# Editing an antibody against a STAS/SEC14 protein

The binder, an antibody Fv, covers a surface of helices and neighboring loops on the STAS/SEC14 domain-containing protein from Chondromyces crocatus. All structures and binding changes here come from computation, not experiment.

Target: MGQPASEGIMRHSAPRWASRSPEPSRLVVRGAQKAAIGQHVLWVEPSGLLCLTLRGAVSPDEVEQIIAYDRFVAAQYGHVLTLLDVSEMGDVPVSTRKMVRLATDLPLRGIAVHGASFQARLIIRMVLMAYQLFAEDRDNPLAFFAGEGGARSWLQVRHARVVRAA

Starting binder: VH: QVQLQESGPGLVKPSQTLSLTCTVSGGSITDLSYMWSWIRQPPGKGLEWIGVILPDGSTEYSPSLKSRVSISWDTSKNQFSLKLSSVTPADTAVYYCARLLLLDSVIFIDYWGQGTMVTVSS VL: QSALTQPPSVSGTPGQSVTISCAGANNESGGNNYISWYQQLPGTAPKLMIYKNSERPSGIPDRFSGSKSGNTASLTISGLQAEDEADYYCASLDSVDGPVFGTGTKLTVL

Backbone model:
Amino acid sequence: MGQPASEGIMRHSAPRWASRSPEPSRLVVRGAQKAAIGQHVLWVEPSGLLCLTLRGAVSPDEVEQIIAYDRFVAAQYGHVLTLLDVSEMGDVPVSTRKMVRLATDLPLRGIAVHGASFQARLIIRMVLMAYQLFAEDRDNPLAFFAGEGGARSWLQVRHARVVRAA
Amino acid sequence: QVQLQESGPGLVKPSQTLSLTCTVSGGSITDLSYMWSWIRQPPGKGLEWIGVILPDGSTEYSPSLKSRVSISWDTSKNQFSLKLSSVTPADTAVYYCARLLLLDSVIFIDYWGQGTMVTVSS
Amino acid sequence: QSALTQPPSVSGTPGQSVTISCAGANNESGGNNYISWYQQLPGTAPKLMIYKNSERPSGIPDRFSGSKSGNTASLTISGLQAEDEADYYCASLDSVDGPVFGTGTKLTVL
């Protein structure tokens, strides 16, 4: 288990989402060590990129845990950029999709998805639409790619834009 | 009790663009629960999915038709539309509009329009 | 690959049970391959009878039942009635092609 990576917490008086930061005890910050959430795998790279591989069905409790990591990354970096691998994603029930309301106060700034089937593309678009109804800041574009390389390239361009605007 | 009604010309000449409109009543086409689709059925044959429009206005099309098809909507009129370019007699079919429901990661059609026959003939 | 194969026709007599098969749906990418069933009465639009392999929408009689075992889904109609005479289609999602319909089965009530 990684030692002090959780000490990356921001120290400024902060937006509303920062005051709601999750407990960092489950997060291995600085990216070498991956966290398991059920069958899913999550890690944060040194740049602040949040990487998530979904495997099998996605439950409401698992999404709540994922959002806790989003909250930690937001507190540490001021934004969240997500690389999402859905090549092995299973069912995402309505109850799970509704959990996105817990993230609407976060500075989500881009989601790049790779490996999506037809069904997964529709599910993810429907989830983002639900998020966008209630999101405080809607600068969170979604893009789909055949593979990881394209997704990462797109996120690098997003990252440069997000940092420049800060 | 949503209702879907197709409208448009019943006769289209080869090489022209087939254009149909579906009017939705009893519900909103921007409802985030639903997607809106076109399906066709050539006379005496089976059903073929054409494409879908999602509540954010984005689209997905059947790969076999993708180069010739466009689905759009007019949310102020609660309508969505199909355009199929460069038609041939093989495009002669009954065209249905339909509502797709995404429920617990299952996608299925819960309501169909009554269908409109489009004949492609010179 | 994405073809759903159904028998071209089945027949039965009133009061009996008939089963319509739907073969060829593959679970290629680790997701679930859910089957829906549609009834098309002569000269009318299709109507949803079964979704998620075995679920009946409100208003569909319980004499219509669906099941799926391996790569084959089945629609069973018990207590067959004259008004059940129709074309029946299974449908699924293909991971690449999107919604696909089965080849269709004409049910004749003798």

H: and L: mark the binder's heavy and light chains, each numbered sequentially; unprefixed residues are the target's. Each variant is built on the reference, the best design so far.

## Variant 1

Problem: Up, down, or flat: binding after H:E60R+H:D104W?

Solution: Predicted far down, with no reliable pose. In the reference, CDR-H2's H:Glu60 forms salt bridges with Arg121 and Arg125, and CDR-H3's H:Asp104 hydrogen-bonds to the Val94 backbone. Charge repulsion, tryptophan's bulk, or both could be responsible.

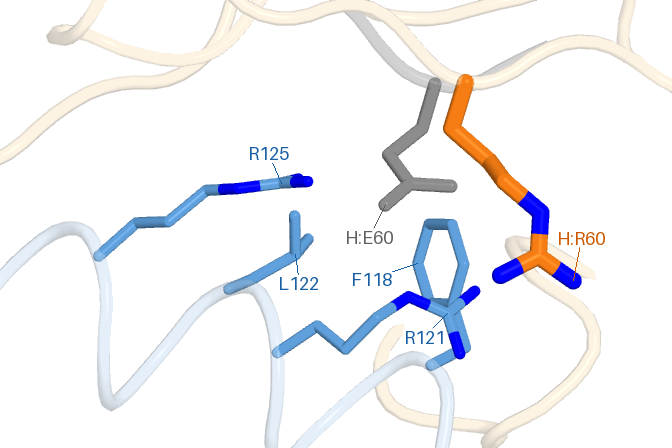
H:E60R, overlaid on the earlier pose, near Arg121 and Arg125 (old side chain gray, new orange, target blue). Here and below, any dashes link polar atoms that lie close in one sampled model; the text follows the consensus of the predictions, so the two can differ.

## Variant 2

Problem: H:L54N+H:E60D+H:S105D: keep or toss, binding-wise?

Solution: Toss; predicted binding worsens sharply, and the pose is uncertain. Polar asparagine replaces a leucine touching Leu122, Arg125 and Met129, and the acid at H:60 shortens. H:Ser105, which hydrogen-bonds to the Val92 backbone, becomes a negative charge beside Asp91. Any of these might hurt.

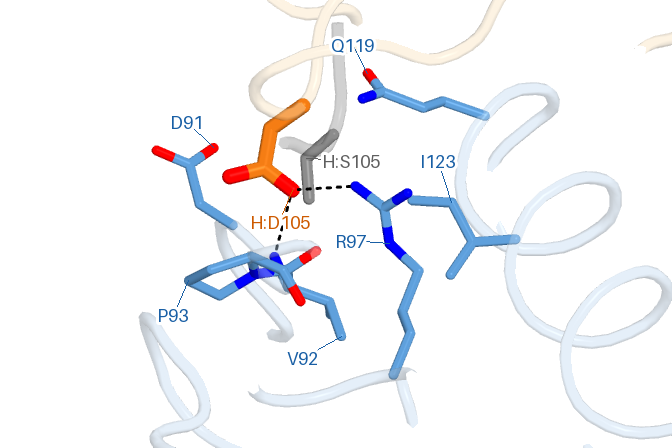
H:S105D near Asp91, Val92 and Gln119.

## Variant 3

Problem: Quick sanity check on H:L32Q+L:Y34E: gain, loss, or wash?

Solution: A predicted wash; the reference stays. In CDR-H1, H:Gln32 keeps Leu133 but loses Met129. In CDR-L1, L:Glu34 drops the tyrosine's hydrogen bond to Asp91. A new backbone hydrogen bond from H:Asp104 to Arg97 may compensate.

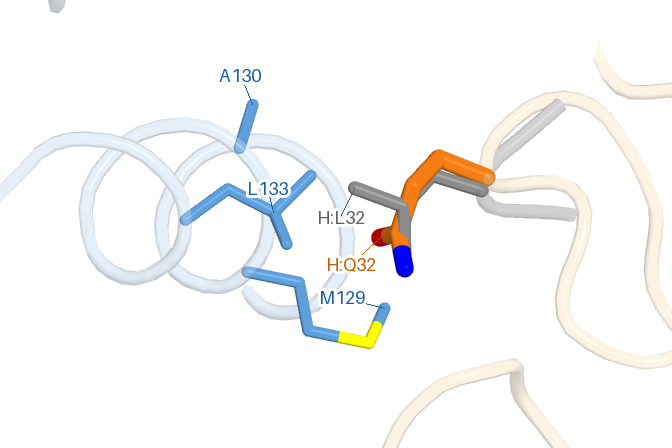
H:L32Q near Met129 and Leu133.

## Variant 4

Problem: How does H:D104I change affinity for the target?

Solution: It is predicted to lower it, so the reference stays. Isoleucine cannot hydrogen-bond to the Val94 backbone and only grazes Asp91 and Arg97. H:Ile107 also leaves Leu122, and Asp91 trades L:Tyr34 for H:Ser105 as its hydrogen-bond partner. The aspartate probably anchors CDR-H3.

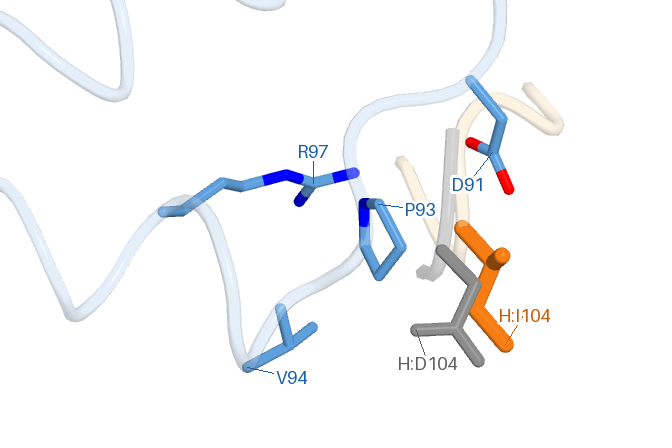
H:D104I near Asp91, Val94 and Arg97.

## Variant 5

Problem: Is L:P99W something I'd regret ordering, binding-wise?

Solution: Not really; predicted binding is about the same, and the reference stays. This CDR-L3 proline rests against Phe118, whereas tryptophan finds no stable contact. L:Ser95 loses its backbone bond to Phe118, while H:Leu32 gains Ala130. The proline's contact seems dispensable.

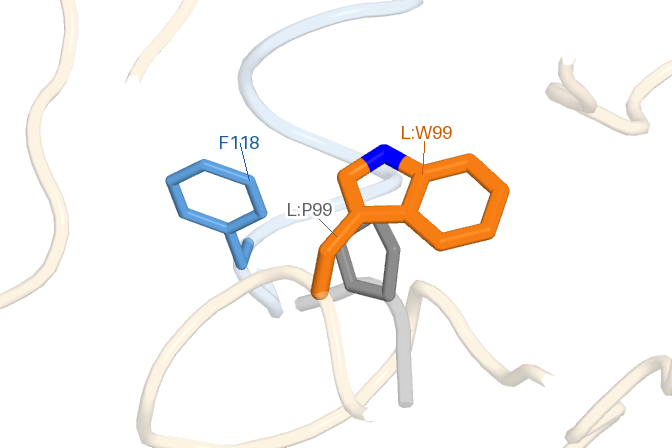
L:P99W near Phe118.

## Variant 6

Problem: Does H:P55E+H:S105G weaken or strengthen association with the target?

Solution: It greatly weakens predicted association, leaving no trustworthy pose. Glutamate brings charge where CDR-H2's proline meets nonpolar Met126 and Met129. Glycine removes the hydroxyl that bonds to Val92. Both edits may also loosen their loops.

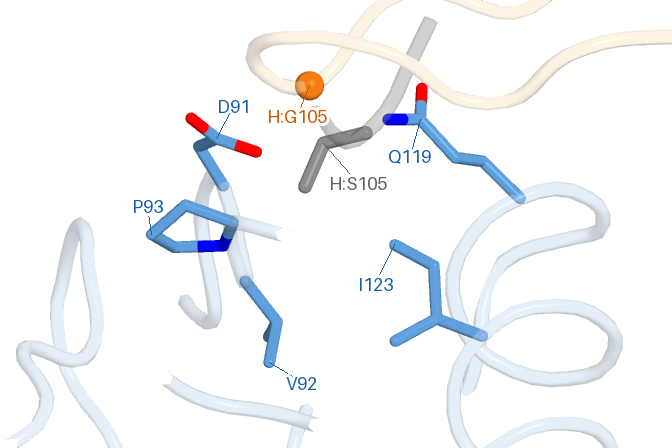
H:S105G near Asp91, Val92 and Gln119.

## Variant 7

Problem: Up, down, or flat: binding after H:S33K+H:L54F?

Solution: Predicted up; this becomes the reference. H:Phe54 keeps Leu122 and Arg125 and exchanges Met129 for Phe118. H:Lys33, like the serine, only brushes Met126. H:Val52 gains Phe118 and H:Ser58 bonds to Arg125, though H:Glu60 and L:Leu93 lose some packing. The rearranged CDR-H2 contacts may help, but neither edit is tested alone.

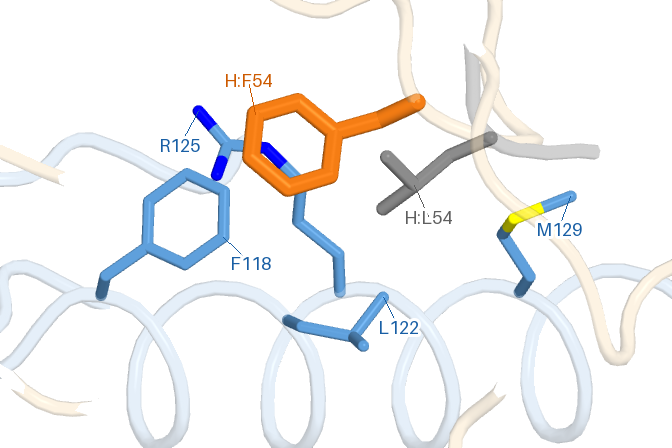
H:L54F near Phe118, Leu122, Arg125 and Met129.

## Variant 8

Problem: L:S29T+L:D94N: keep or toss, binding-wise?

Solution: Keep; predicted binding improves, giving a new reference. In CDR-L1, L:Thr29 sits against Ser117, which the serine hardly reached. In CDR-L3, L:Asn94 retains the aspartate's hydrogen bonds to Ser117 and the Gln119 backbone. The extra methyl or the removal of charge could explain the gain.

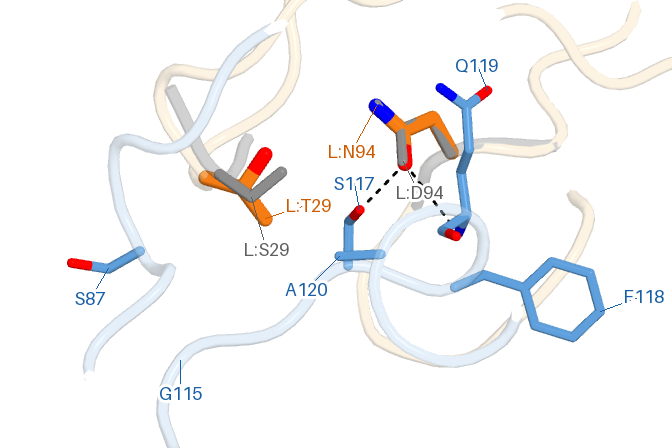
L:D94N and L:S29T near Ser117 and Gln119.

## Variant 9

Problem: Quick sanity check on H:E60Q+L:N32Y: gain, loss, or wash?

Solution: A large predicted loss; the reference stays. Neutral H:Gln60 touches Phe118 but forfeits both arginine salt bridges. L:Tyr32 lies against Gly90 and Asp91 without the asparagine's hydrogen bond to Asp91. The missing salt bridges are plausible culprits, though the edits are not separated.

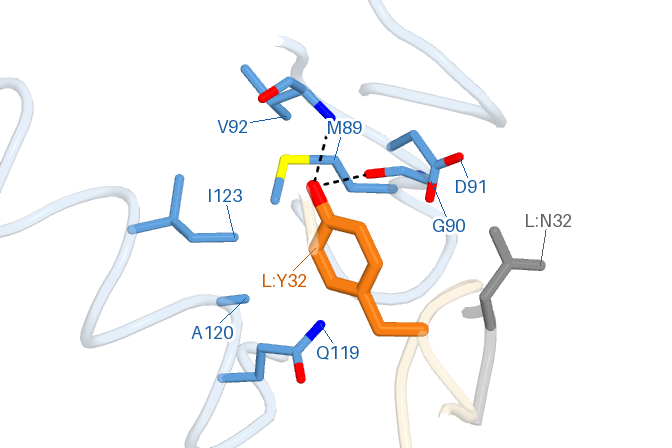
L:N32Y near Gly90 and Asp91.

## Variant 10

Problem: How does H:M35F change affinity for the target?

Solution: It is predicted to raise it, and becomes the reference. The CDR-H1 methionine touches Phe118 and Leu122; phenylalanine touches Leu122 and Met126. L:Leu93 gains Phe118 and a backbone bond to Gln119, while a few other contacts lapse. The rigid ring probably fits this nonpolar helix face better.

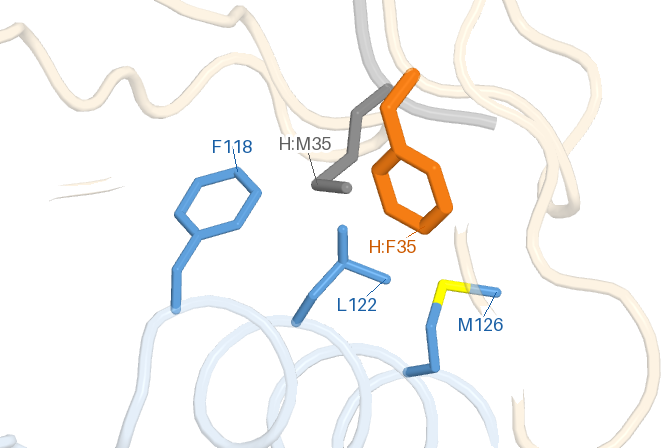
H:M35F near Phe118, Leu122 and Met126.

## Variant 11

Problem: Is H:L100I+H:L102V+L:G98D something I'd regret ordering, binding-wise?

Solution: Probably; predicted binding gets much worse, with no dependable pose. In the reference's CDR-H3, H:Leu100 contacts Phe118 and H:Leu102 contacts Leu122 and Met126. Their replacements branch nearer the backbone and may fit poorly. Aspartate could also strain CDR-L3, where the glycine only skims Phe118 and Arg121.

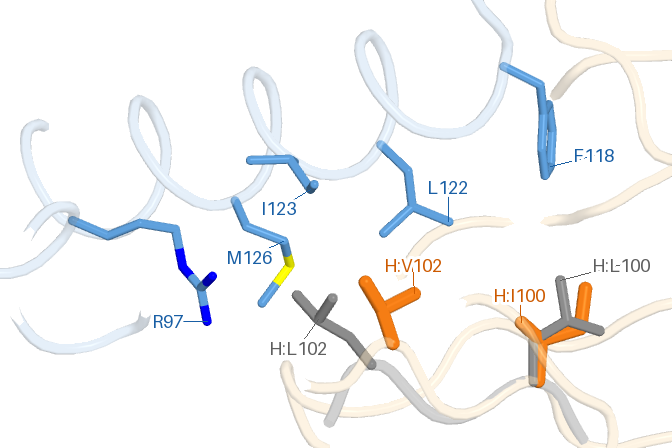
H:L102V and H:L100I, overlaid on the earlier pose, near Phe118, Leu122 and Met126.

## Variant 12

Problem: Does H:F54L+L:D94N's successor edit L:N94T+L:V96I, that is, H:F54L+L:N94T+L:V96I, weaken or strengthen association?

Solution: It strengthens predicted association and becomes the reference. The restored H:Leu54 regains Met129. L:Thr94 exchanges a Ser117 hydrogen bond for packing against Gln119, and L:Ile96 keeps valine's backbone bond to Arg121. H:Pro55 gains Met126. Since both directions of the swap appear in improved variants, H:54 seems to accept leucine or phenylalanine.

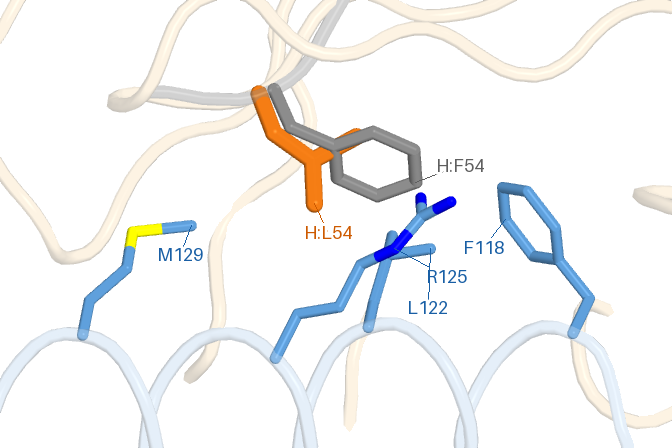
H:F54L near Leu122, Arg125 and Met129.

## Variant 13

Problem: Up, down, or flat: binding after L:Y34P+L:L93M?

Solution: Predicted down; the reference stays. L:Met93 preserves leucine's contacts with Phe118 and Gln119, but L:Pro34 abandons Asp91. H:Asp104 also loses Pro93 and Val94. Variant 3 tolerates losing the tyrosine, so this wider disturbance may matter more.

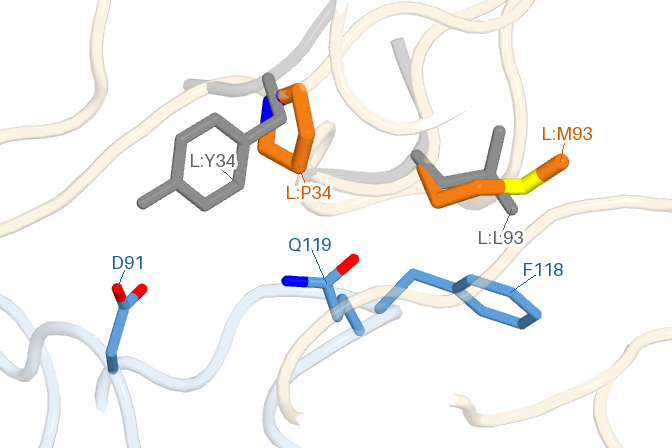
L:L93M and L:Y34P near Asp91, Phe118 and Gln119.

## Variant 14

Problem: H:V52M+H:D104N+L:I96L: keep or toss, binding-wise?

Solution: Toss; predicted binding falls steeply. H:Met52 adds Leu122 to its Phe118 contact, and L:Leu96 retains the backbone bond to Arg121. H:Asn104 keeps Arg97 but loses Pro93 and the Val94 hydrogen bond, while H:Leu102 shifts from Ile123 to Met126. The lost bond echoes variant 4, though any edit could contribute.

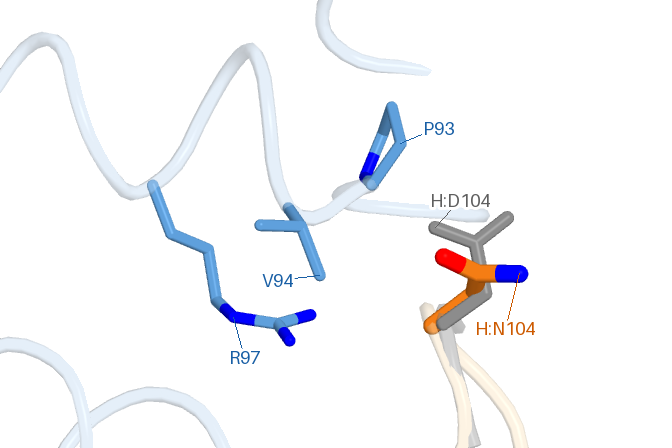
H:D104N near Pro93, Val94 and Arg97.

## Variant 15

Problem: Quick sanity check on H:L102I: gain, loss, or wash?

Solution: A predicted loss; the reference stays. Isoleucine keeps Ile123 but trades Arg97 for Met126. H:Pro55 loses Met126, and H:Asp104 again loses Pro93 and Val94. Branching near the backbone probably shifts CDR-H3, which would also fit the valine in variant 11.

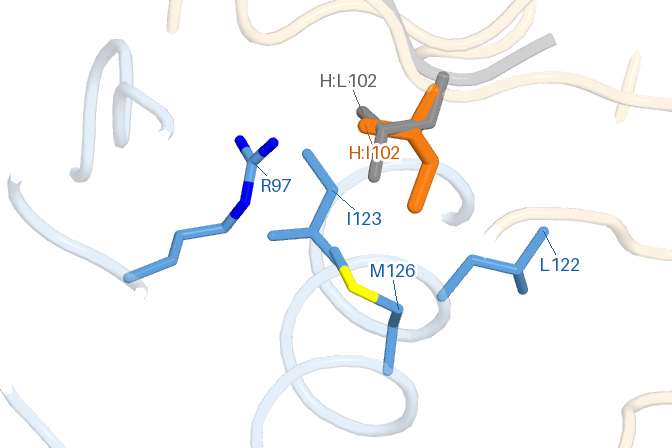
H:L102I near Arg97, Ile123 and Met126.

## Variant 16

Problem: How does L:G30S+L:G98Y change affinity for the target?

Solution: Predicted affinity is about unchanged, so the reference stays. Where glycine makes little contact, CDR-L1's L:Ser30 meets Ser87 and hydrogen-bonds to the Gly115 and Ser117 backbones. L:Tyr98 only grazes Phe118. The contacts do not explain why the added bonds bring no gain.

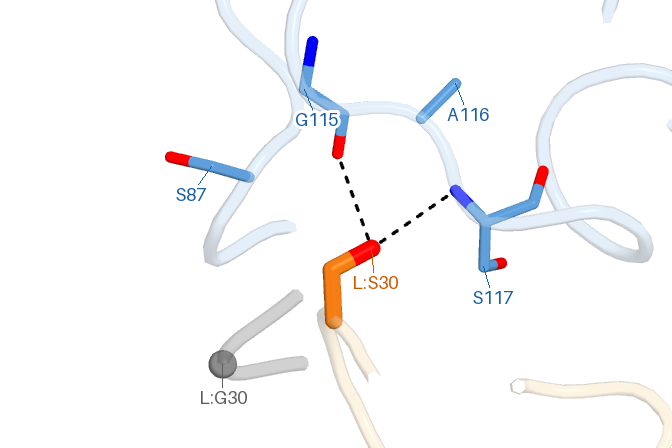
L:G30S, with the old binder overlaid on the new pose, near Ser87, Gly115 and Ser117.

## What the target wants

Variant 12 is the best overall, with a confidently modelled interface and far better predicted binding than the start. Its net edits are H:S33K+H:M35F+L:S29T+L:D94T+L:V96I.

Final binder: VH: QVQLQESGPGLVKPSQTLSLTCTVSGGSITDLKYFWSWIRQPPGKGLEWIGVILPDGSTEYSPSLKSRVSISWDTSKNQFSLKLSSVTPADTAVYYCARLLLLDSVIFIDYWGQGTMVTVSS VL: QSALTQPPSVSGTPGQSVTISCAGANNETGGNNYISWYQQLPGTAPKLMIYKNSERPSGIPDRFSGSKSGNTASLTISGLQAEDEADYYCASLTSIDGPVFGTGTKLTVL

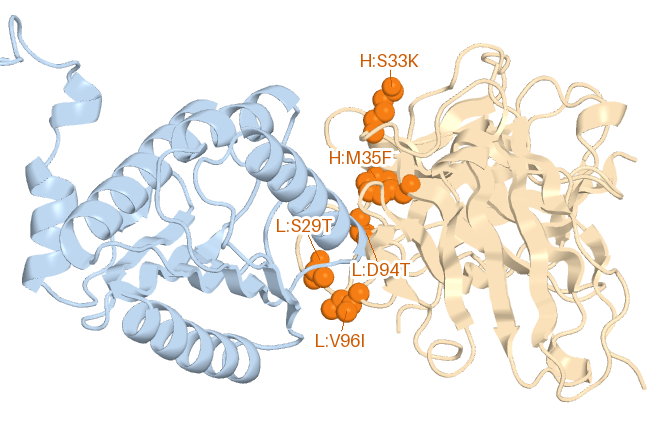
The final complex, target pale blue and binder pale orange, with side chains that differ from the start as orange spheres.

The predictions favor nonpolar cover for Phe118, Leu122, Ile123, Met126 and Met129: phenylalanine at H:35, leucine or phenylalanine at H:54, and leucine rather than isoleucine at H:102. They favor aspartate at H:104 for the Val94 backbone. H:Glu60, facing Arg121 and Arg125, and H:Ser105, bonding to Val92, also look worth keeping, although they are only changed alongside other edits. Threonines at L:29 and L:94 appear to suit Ser117 and Gln119, while H:32, L:30 and L:99 seem more forgiving.

The predictions argue against disturbing H:Asp104's hydrogen bond and, less directly, against removing the charge at H:60 or placing acids against the methionines or Asp91's partner site at H:105.